# Shaping a minibinder against a YCII-related protein

A single phenylalanine sits on a strand in this binding site, with greasy side chains beside it and polar and charged ones on the surrounding helices and loops. The target is a YCII-related domain-containing protein from Luteimonas, and the sequence used here may be just one domain of it.

The target sequence: MMSTIGMASLLFLVIYGPGPAWEPGKPTREQPLQQHGSYMLDLHEQGVMREAGGFVDADGGAAVIFAVDERQARSILDTDPAIERGVMSYTLRQWAPLDWTALGERRRARREQEAAGAEHPAPEPAPQD

The starting design, an 82-residue minibinder: QPKFTESQFKLMANQFIYLQYLRDNGSEEEYERAVEFFREFFLSKHGRPIPFSDELIEKLLKKAKGLSSPEVLKELKKIFRN

Predicted structure:
Amino acid sequence: MMSTIGMASLLFLVIYGPGPAWEPGKPTREQPLQQHGSYMLDLHEQGVMREAGGFVDADGGAAVIFAVDERQARSILDTDPAIERGVMSYTLRQWAPLDWTALGERRRARREQEAAGAEHPAPEPAPQD
Amino acid sequence: QPKFTESQFKLMANQFIYLQYLRDNGSEEEYERAVEFFREFFLSKHGRPIPFSDELIEKLLKKAKGLSSPEVLKELKKIFRN
């Protein structure tokens, strides 16, 4: 049985940036984010956070998390010590990533069916895409 | 060996507040999805069984009614003796 988190959940894109307690003039790695790192690792081990990382060329970073709705996503994010203490802030967007591998497979299959139909024309089924 | 951290207790407390919100304002389907998410999130991923039965969840939801998140956190710490 597939994991309930992966089947019943939505995906949210999180963009982290400096908050009011961010230390000016210091990069992300010099901010007091050890408890944030521990919290994010907990979320990852629990299957809630799929991936995350710091920006190479700017302060802050991004994460992808699962939640059943935006309210739950914010509840999870607002529990983060970095957010509670104001070291970081975030913006949040629900998103629907496309499965480009599956789209490519469907296109490839359709082209193969069309080529086979041209060589030996046969009753279709109708193309799906 | 490690039990729930302070942040994990805070997260659990916030999730019970969220579940109470759904019990009061959402559909049964929305509530059931959120309970299942909670079980996957807390009950199966720590390498040890977590004893959140349906009865315990319902008991905590009843206790959480009208409580703030810090008050729910106190109740959770009593149950898990952390």
């Amino acid at each position: 049985m597939m994991s309930t988190i992966g089947m019943a959940s939505l995906l949210f894109l999180v963009i982290y940036g400096p908050g009011p307690a961010w230390e000016p003039g210091k990069p992300t790695r010099e901010q007091p984010l050890q408890q944030h790192g521990s919290y994010m690792l907990d979320l990852h081990e629990q299957g809630v956070m799929r991936e995350a990382g710091g920006f190479v060329d700017a302060d802050g970073g991004a994460a992808v998390i699962f939640a059943v709705d935006e309210r739950q996503a914010r509840s999870i994010l607002d529990t983060d010590p970095a957010i509670e203490r104001g070291v970081m802030s975030y913006t949040l967007r629900q998103w629907a990533p496309l499965d480009w591998t599956a789209l490519g497979e469907r296109r490839r299959a359709r082209r193969e069916q069309e080529a086979a139909g041209a060589e030996h024309p046969a009753p279709e089924p109708a193309p799906q895409d | 060996q490690p039990k729930f951290t302070e942040s994990q207790f805070k997260l659990m407390a916030n999730q019970f507040i969220y579940l109470q919100y759904l019990r009061d304002n959402g559909s049964e389907e929305e509530y059931e999805r959120a309970v299942e998410f909670f079980r996957e999130f807390f009950l199966s991923k720590h390498g040890r069984p977590i004893p959140f039965s349906d009865e315990l969840i319902e008991k905590l939801l009843k206790k959480a009614k009208g409580l703030s998140s810090p008050e729910v956190l106190k109740e959770l710490k009593k149950i898990f003796r952390n």

Every structure and outcome here is a model's prediction, and none has been checked by experiment.

The binder meets the target mainly through its first two helices. In each round, a script makes one or more replacements in the best design so far, and the result is compared with that design.

## Aromatic and aliphatic side chains on the first helix

What happens with Y18R? The design becomes far less likely to bind, by the model. The binder's Y18 lies against the target's V68, D69, R71 and Q72 and hydrogen-bonds to D69. With arginine, no reliable bound arrangement emerges. Arginine could in principle pair with D69, but it gives up the flat ring and brings a positive charge near the target's R71, either of which may hurt.

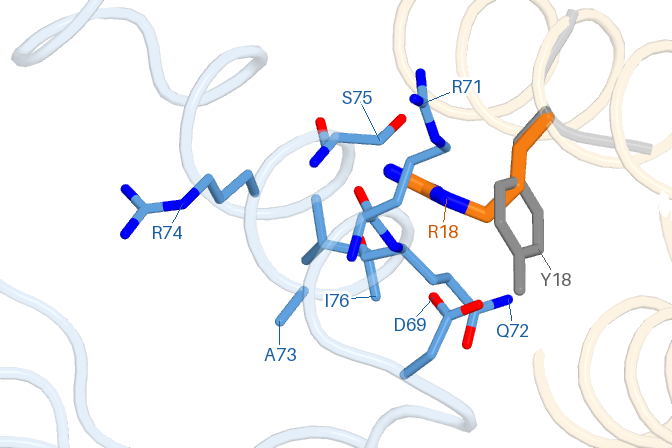
Y18R laid onto the earlier design's pose near D69, R71 and Q72, with the old side chain in gray, the new one in orange and target residues in blue. Dashes in these pictures mark polar contacts in a single prediction; the text counts only contacts that most of the models share.

How does L11Y fare? The model finds it more likely to bind, and it becomes the best design so far. The binder's leucine rests on the target's I76 and T79, while the tyrosine keeps only I76. The contacts do not explain the gain, though a broad ring may cover this partly hydrophobic patch better.

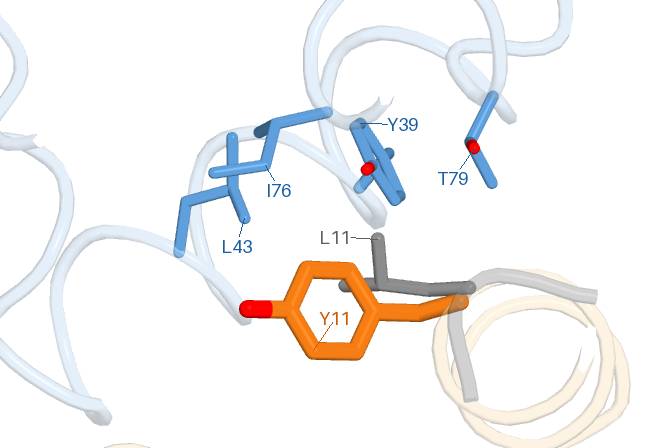
L11Y with the target's Y39, L43, I76 and T79.

What about Y18L + A34S + L43S? Predicted binding falls sharply, and the model cannot place the binder with confidence. Before the change, the binder's A34 only grazes the target's V68 and Q72, and the binder's L43, in a loop, makes no lasting contact. Losing the ring and hydroxyl of Y18 is the natural suspect, given the arginine result, but the three effects cannot be separated.

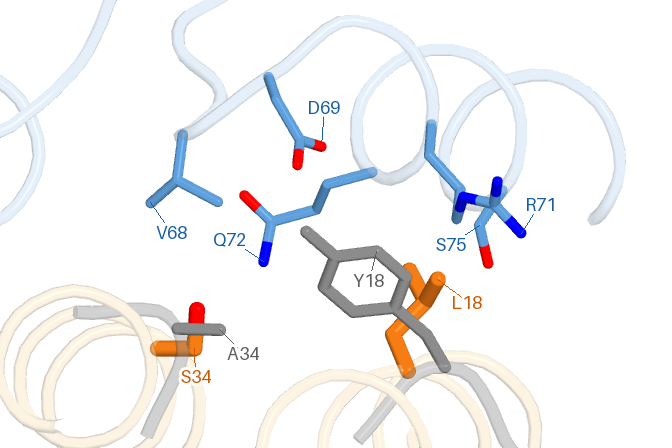
Y18L + A34S beside the target's V68, D69, R71 and Q72.

## The second helix and the polar contacts of the first

Does E40D make a difference? It does: by the model, the binder is much less likely to bind and has no dependable pose. At this stage the binder's E40, on the second helix, rests on the target's T4 and I5 and hydrogen-bonds to T4, including its backbone. Aspartate keeps the charge but is a carbon shorter, so it may not reach these partners.

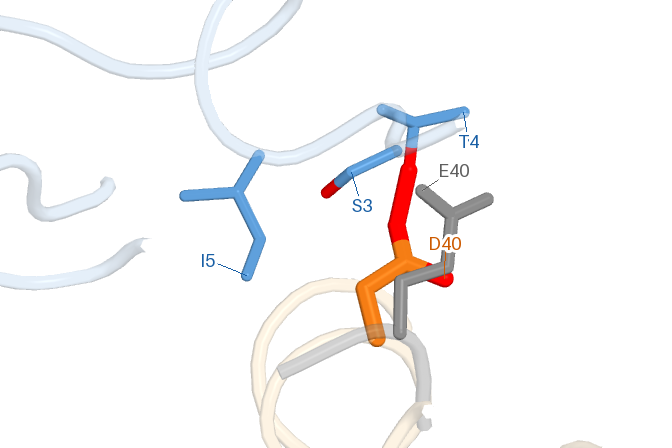
E40D next to the target's S3, T4 and I5.

Where does K10R + Y11F + F37M lead? To a design far less likely to bind, which the model cannot dock convincingly. The binder's K10 forms a salt bridge with the target's E84, and its Y11 rests on the target's I76. Its F37 nestles among the target's I5, V48, F66, A67, V68, Q72 and I76. Flexible methionine may fill that mostly hydrophobic hollow less well than a ring, although the other replacements could contribute.

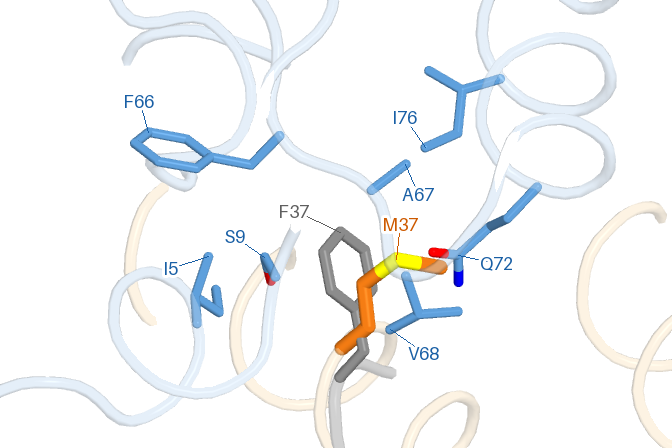
F37M laid onto the earlier design's pose, among the target's I5, F66, A67, V68 and I76.

And N14Q + F37D + F41M? The predicted chance of binding drops steeply, with no trustworthy complex. The binder's N14 hydrogen-bonds to the target's T79, and its F41 leans on the target's L43, Q46 and V48. Aspartate at position 37 would put a charge in the greasy hollow, which is usually costly. That is a plausible cause, but it is not tested alone.

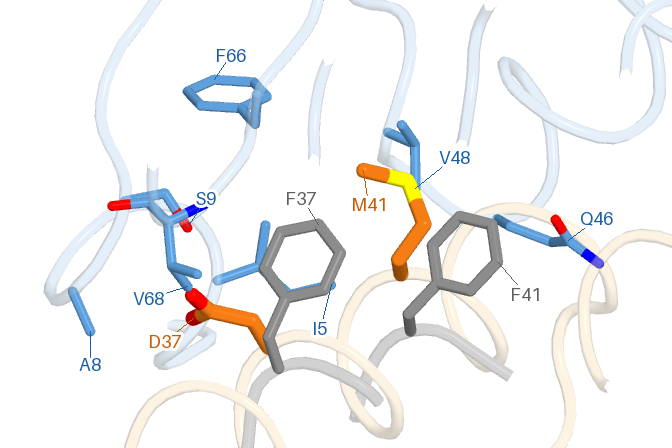
F37D + F41M laid onto the earlier design's pose, near the target's Q46, V48, F66 and V68.

What does Q15E do? It leaves the design far less likely to bind in the model, with its position on the target unresolved. The binder's Q15 hydrogen-bonds to the target's Q72 and S75. Glutamate has almost the same shape but cannot donate a hydrogen bond, and its charge is expensive to bury. A neutral amide seems to be what this spot needs.

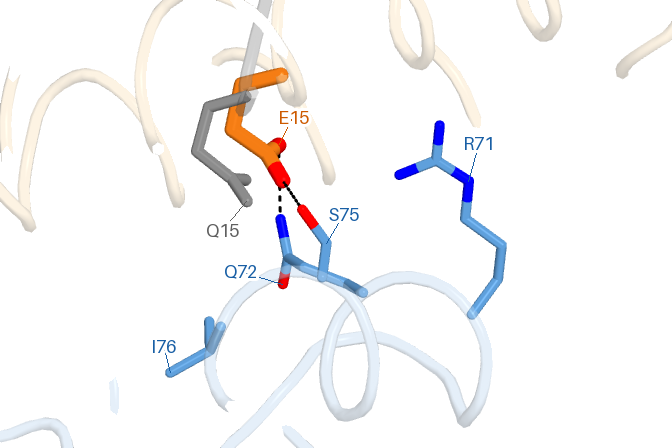
Q15E with the target's R71, Q72, S75 and I76.

How does the model respond to F41R? It rates the design far more likely to bind, and the replacement is carried forward. Where the phenylalanine touches the target's L43, Q46 and V48, the arginine keeps only Q46, but the wider interface shifts. The binder's Y11 reaches the target's Y39, and the binder's L43 settles on the target's E45 and hydrogen-bonds through its backbone to Q46. Meanwhile the binder's F37 loses the target's I5 and I76, and its E40 comes off the target's T4.

In later models of the best design so far, R41 also hydrogen-bonds to the target's S9, and F37 regains I76. A long side chain with a polar tip may suit this partly polar edge and let the binder seat differently.

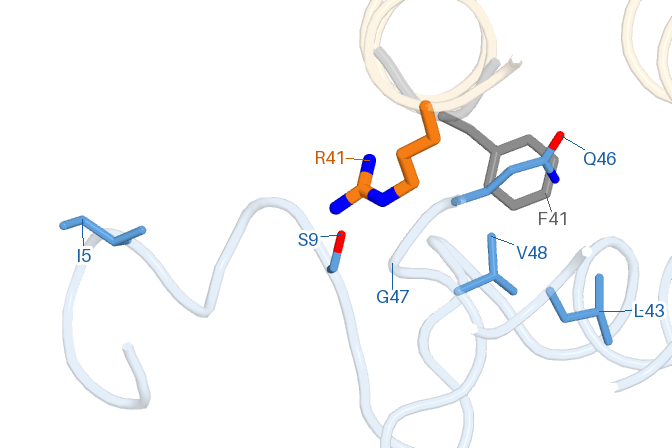
F41R among the target's S9, L43, Q46 and V48.

## The rim and the outer face

What comes of S7Q + E30T + L67K? This design is more likely to bind, by the model, and all three replacements stay. The binder's S7, near the start of the first helix, only brushes the target's Y39, T79 and P81. The longer glutamine lies against Y39 and P81 and hydrogen-bonds to the backbone of T79. The binder's T30 just grazes the target's D69, and its K67 has no lasting contact. Q7 offers the clearest explanation, though its share of the gain is not isolated.

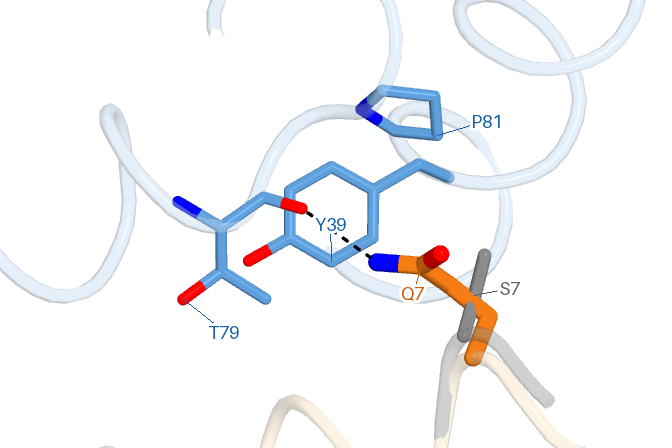
S7Q beside the target's Y39, T79 and P81.

Does E36A matter? Predicted binding is essentially unchanged, so the glutamate stays. Neither side chain at this position on the binder's second helix holds a contact with the target, which fits the result.

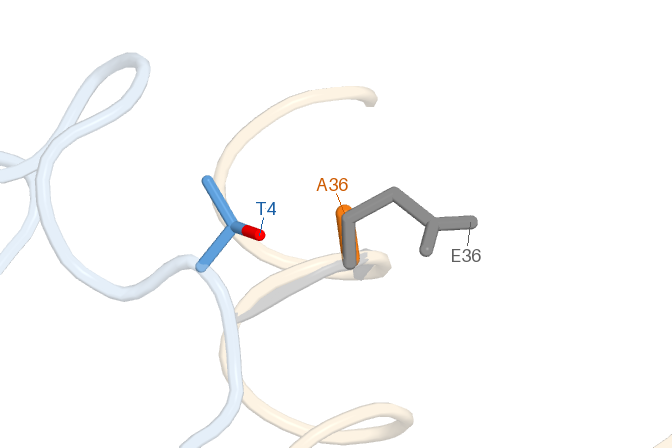
E36A with the target's T4.

What is the effect of Q7F + Y21L + F42Q? The model judges the design less likely to bind. The binder's F7 touches the target's Q35 and P81, but gives up Y39 and the hydrogen bond to T79. The binder's Y21 lies along the target's R71 and hydrogen-bonds to it, whereas leucine hardly reaches it. In the loop, Q42 loses the light touch of F42 on the target's Q46, and the binder's L43 loses its backbone bond to Q46. Any of these losses could contribute.

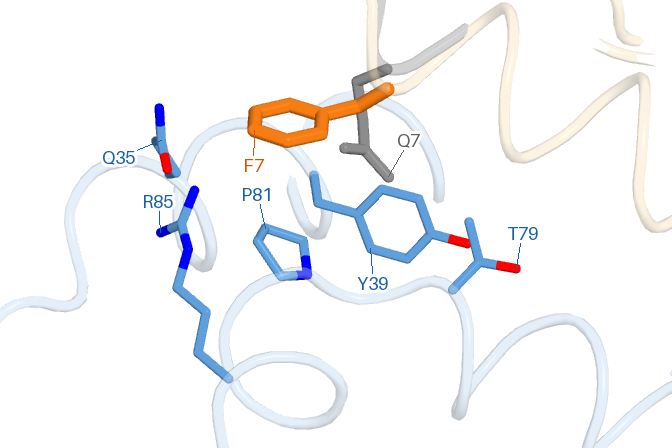
Q7F near the target's Q35, Y39, T79 and P81.

What if the replacement is E36M? The design is about as likely to bind as before, by the model, and is not kept. Like glutamate and alanine, methionine finds no steady partner here. The binder's R33 slips off the target's A8, at no apparent cost.

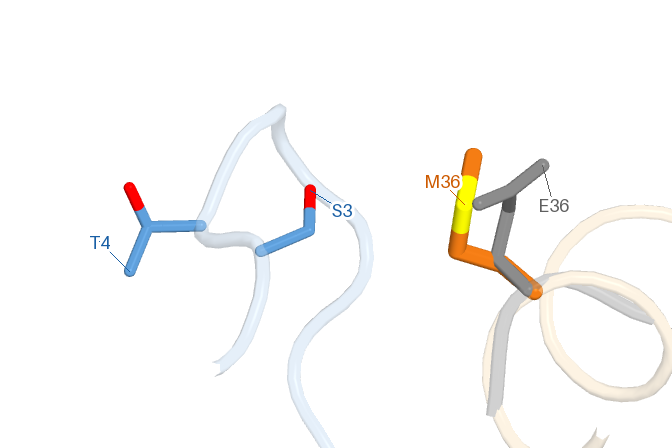
E36M with the target's S3 and T4.

## Around the hydrophobic hollow and the charged edge

How does L22Q + R33D + A34T turn out? By the model, it is far less likely to bind, even though it adds hydrogen bonds. The binder's Q22 bonds to the target's D69 and its T34 to Q72, partners that the old side chains only skim. The binder's D33 keeps the touch of R33 on the target's A8, adds G6 and bonds to the A8 backbone. The binder's T30 also gains the target's V68, and its F37 and F42 gain Q46.

However, F37 pulls away from the target's F66, A67 and V68. The likely lesson is that new polar contacts do not make up for unseating this ring, though which replacement moves it is unclear.

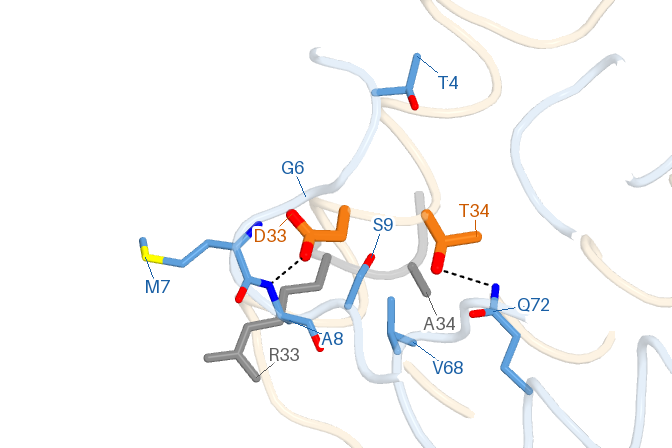
R33D + A34T near the target's G6, A8, V68 and Q72.

What does K10R do on its own? The model sees no real change, and lysine is retained. The binder's arginine preserves the salt bridge to the target's E84, and also touches T79 and hydrogen-bonds to its backbone. Either positive side chain seems to serve. This hints that the earlier drop with K10R + Y11F + F37M comes from the other replacements, although the surrounding design has since changed.

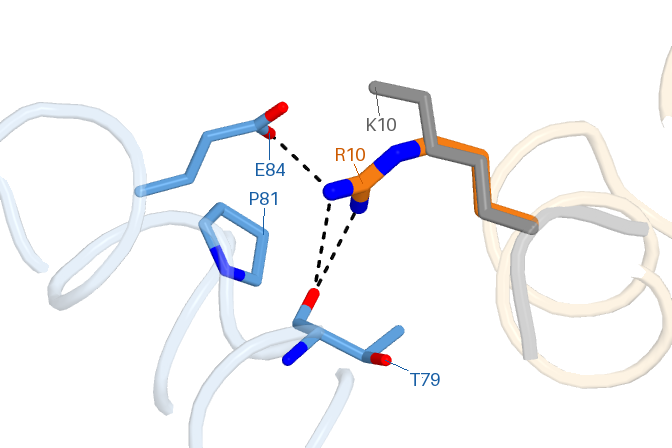
K10R with the target's T79, P81 and E84.

What happens when E40D is made in the current design? This time the predicted likelihood of binding holds level, and the replacement is not adopted. The binder's E40 now only skims the target's I5, and aspartate makes no lasting contact. With the bonds to the target's T4 already gone, shortening the side chain presumably has little to break. The cost of a replacement depends on the design around it.

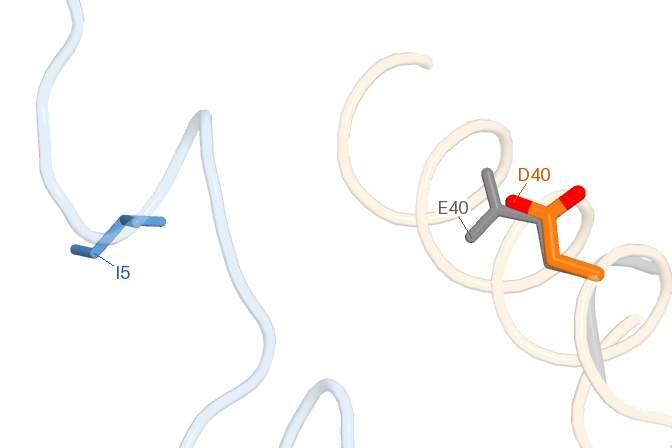
E40D beside the target's I5.

How about K10E + F37Y + R41H? The design is much less likely to bind, and the model settles on no convincing complex. The binder's E10 would face the like-charged E84 of the target, in place of a salt bridge. Its Y37 would push a hydroxyl into the hollow by the target's F66, and its H41 may be too short to reach the target's S9 and Q46 as arginine does. This round cannot tell those explanations apart.

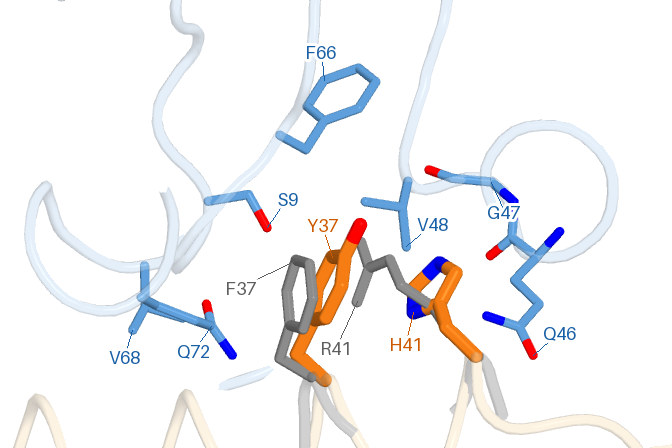
F37Y + R41H laid onto the earlier design's pose, near the target's S9, Q46, V48 and F66.

Does L22T shift anything? Predicted binding stays about the same, so leucine remains. The binder's L22 makes only glancing contact with the target's D69, and threonine loses it. Elsewhere, the binder's R41 gains the target's V48 and its R33 leaves A8. Position 22 seems to contribute little directly.

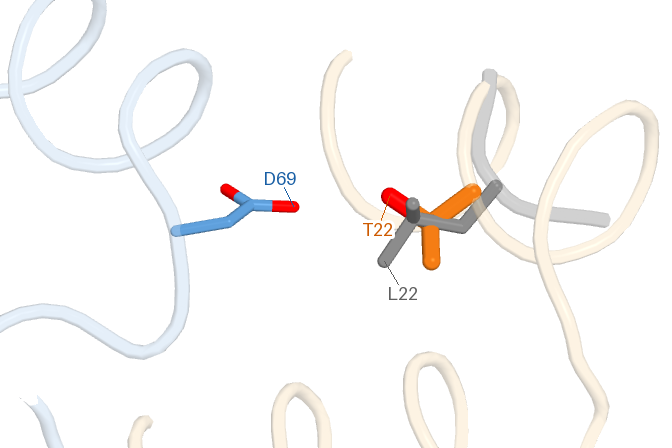
L22T next to the target's D69.

And E40L? By the model it is neither more nor less likely to bind, and it is set aside. The binder's leucine brushes the target's M7 instead of I5, and the binder's R33 again leaves the target's A8. Position 40 now appears too peripheral for a hydrophobic side chain to pay off.

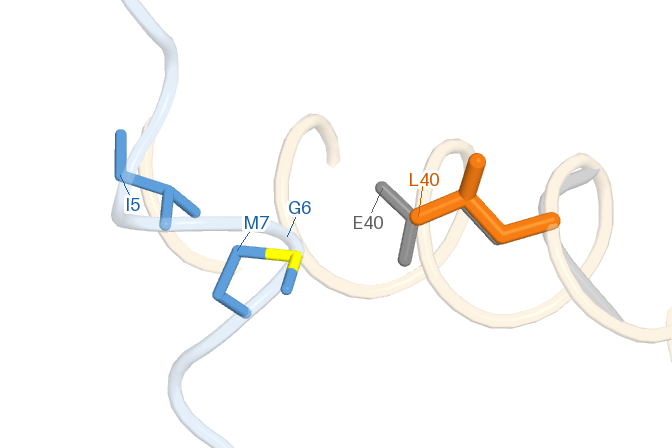
E40L with the target's I5, G6 and M7.

## What this target wants

The best design overall carries S7Q + L11Y + E30T + F41R + L67K. The model finds it far more likely to bind than the starting design and is confident in its interface.

Its sequence: QPKFTEQQFKYMANQFIYLQYLRDNGSEETYERAVEFFRERFLSKHGRPIPFSDELIEKLLKKAKGKSSPEVLKELKKIFRN

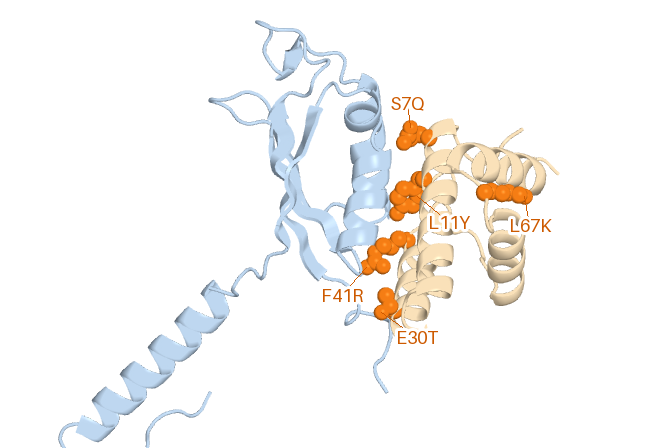
The whole final complex, with the target in pale blue, the binder in pale orange and the side chains that differ from the start as orange spheres.

The predictions favor a binder built around aromatic side chains. Its F37 fills the hollow formed by the target's V48, F66, A67, V68, Q72 and I76. Every design that replaces or unseats this ring from the F66 strand fares much worse, though always with several replacements at once. The binder's Y18 lies across the target's V68, D69, R71 and Q72, with Y21 also on R71, and its Y11 covers the target's Y39, L43 and I76.

Around those rings, the model favors well-matched polar groups. Neutral amides at binder positions 7, 14 and 15 hydrogen-bond to the target's T79, Q72 and S75, with the most direct evidence for Q15. Lysine or arginine at position 10 pairs with the target's E84. Arginine at position 41, by the target's S9 and Q46, does much better than phenylalanine, and comes with a backbone bond from the binder's L43 to Q46.

The predictions argue against arginine at binder position 18 and glutamate at 15, and less directly against an acid at 10 or 37. Positions 22, 36 and, in the final design, 40 tolerate the single replacements tried but gain nothing from them. Above all, the model favors keeping the rings seated over collecting extra hydrogen bonds at their expense.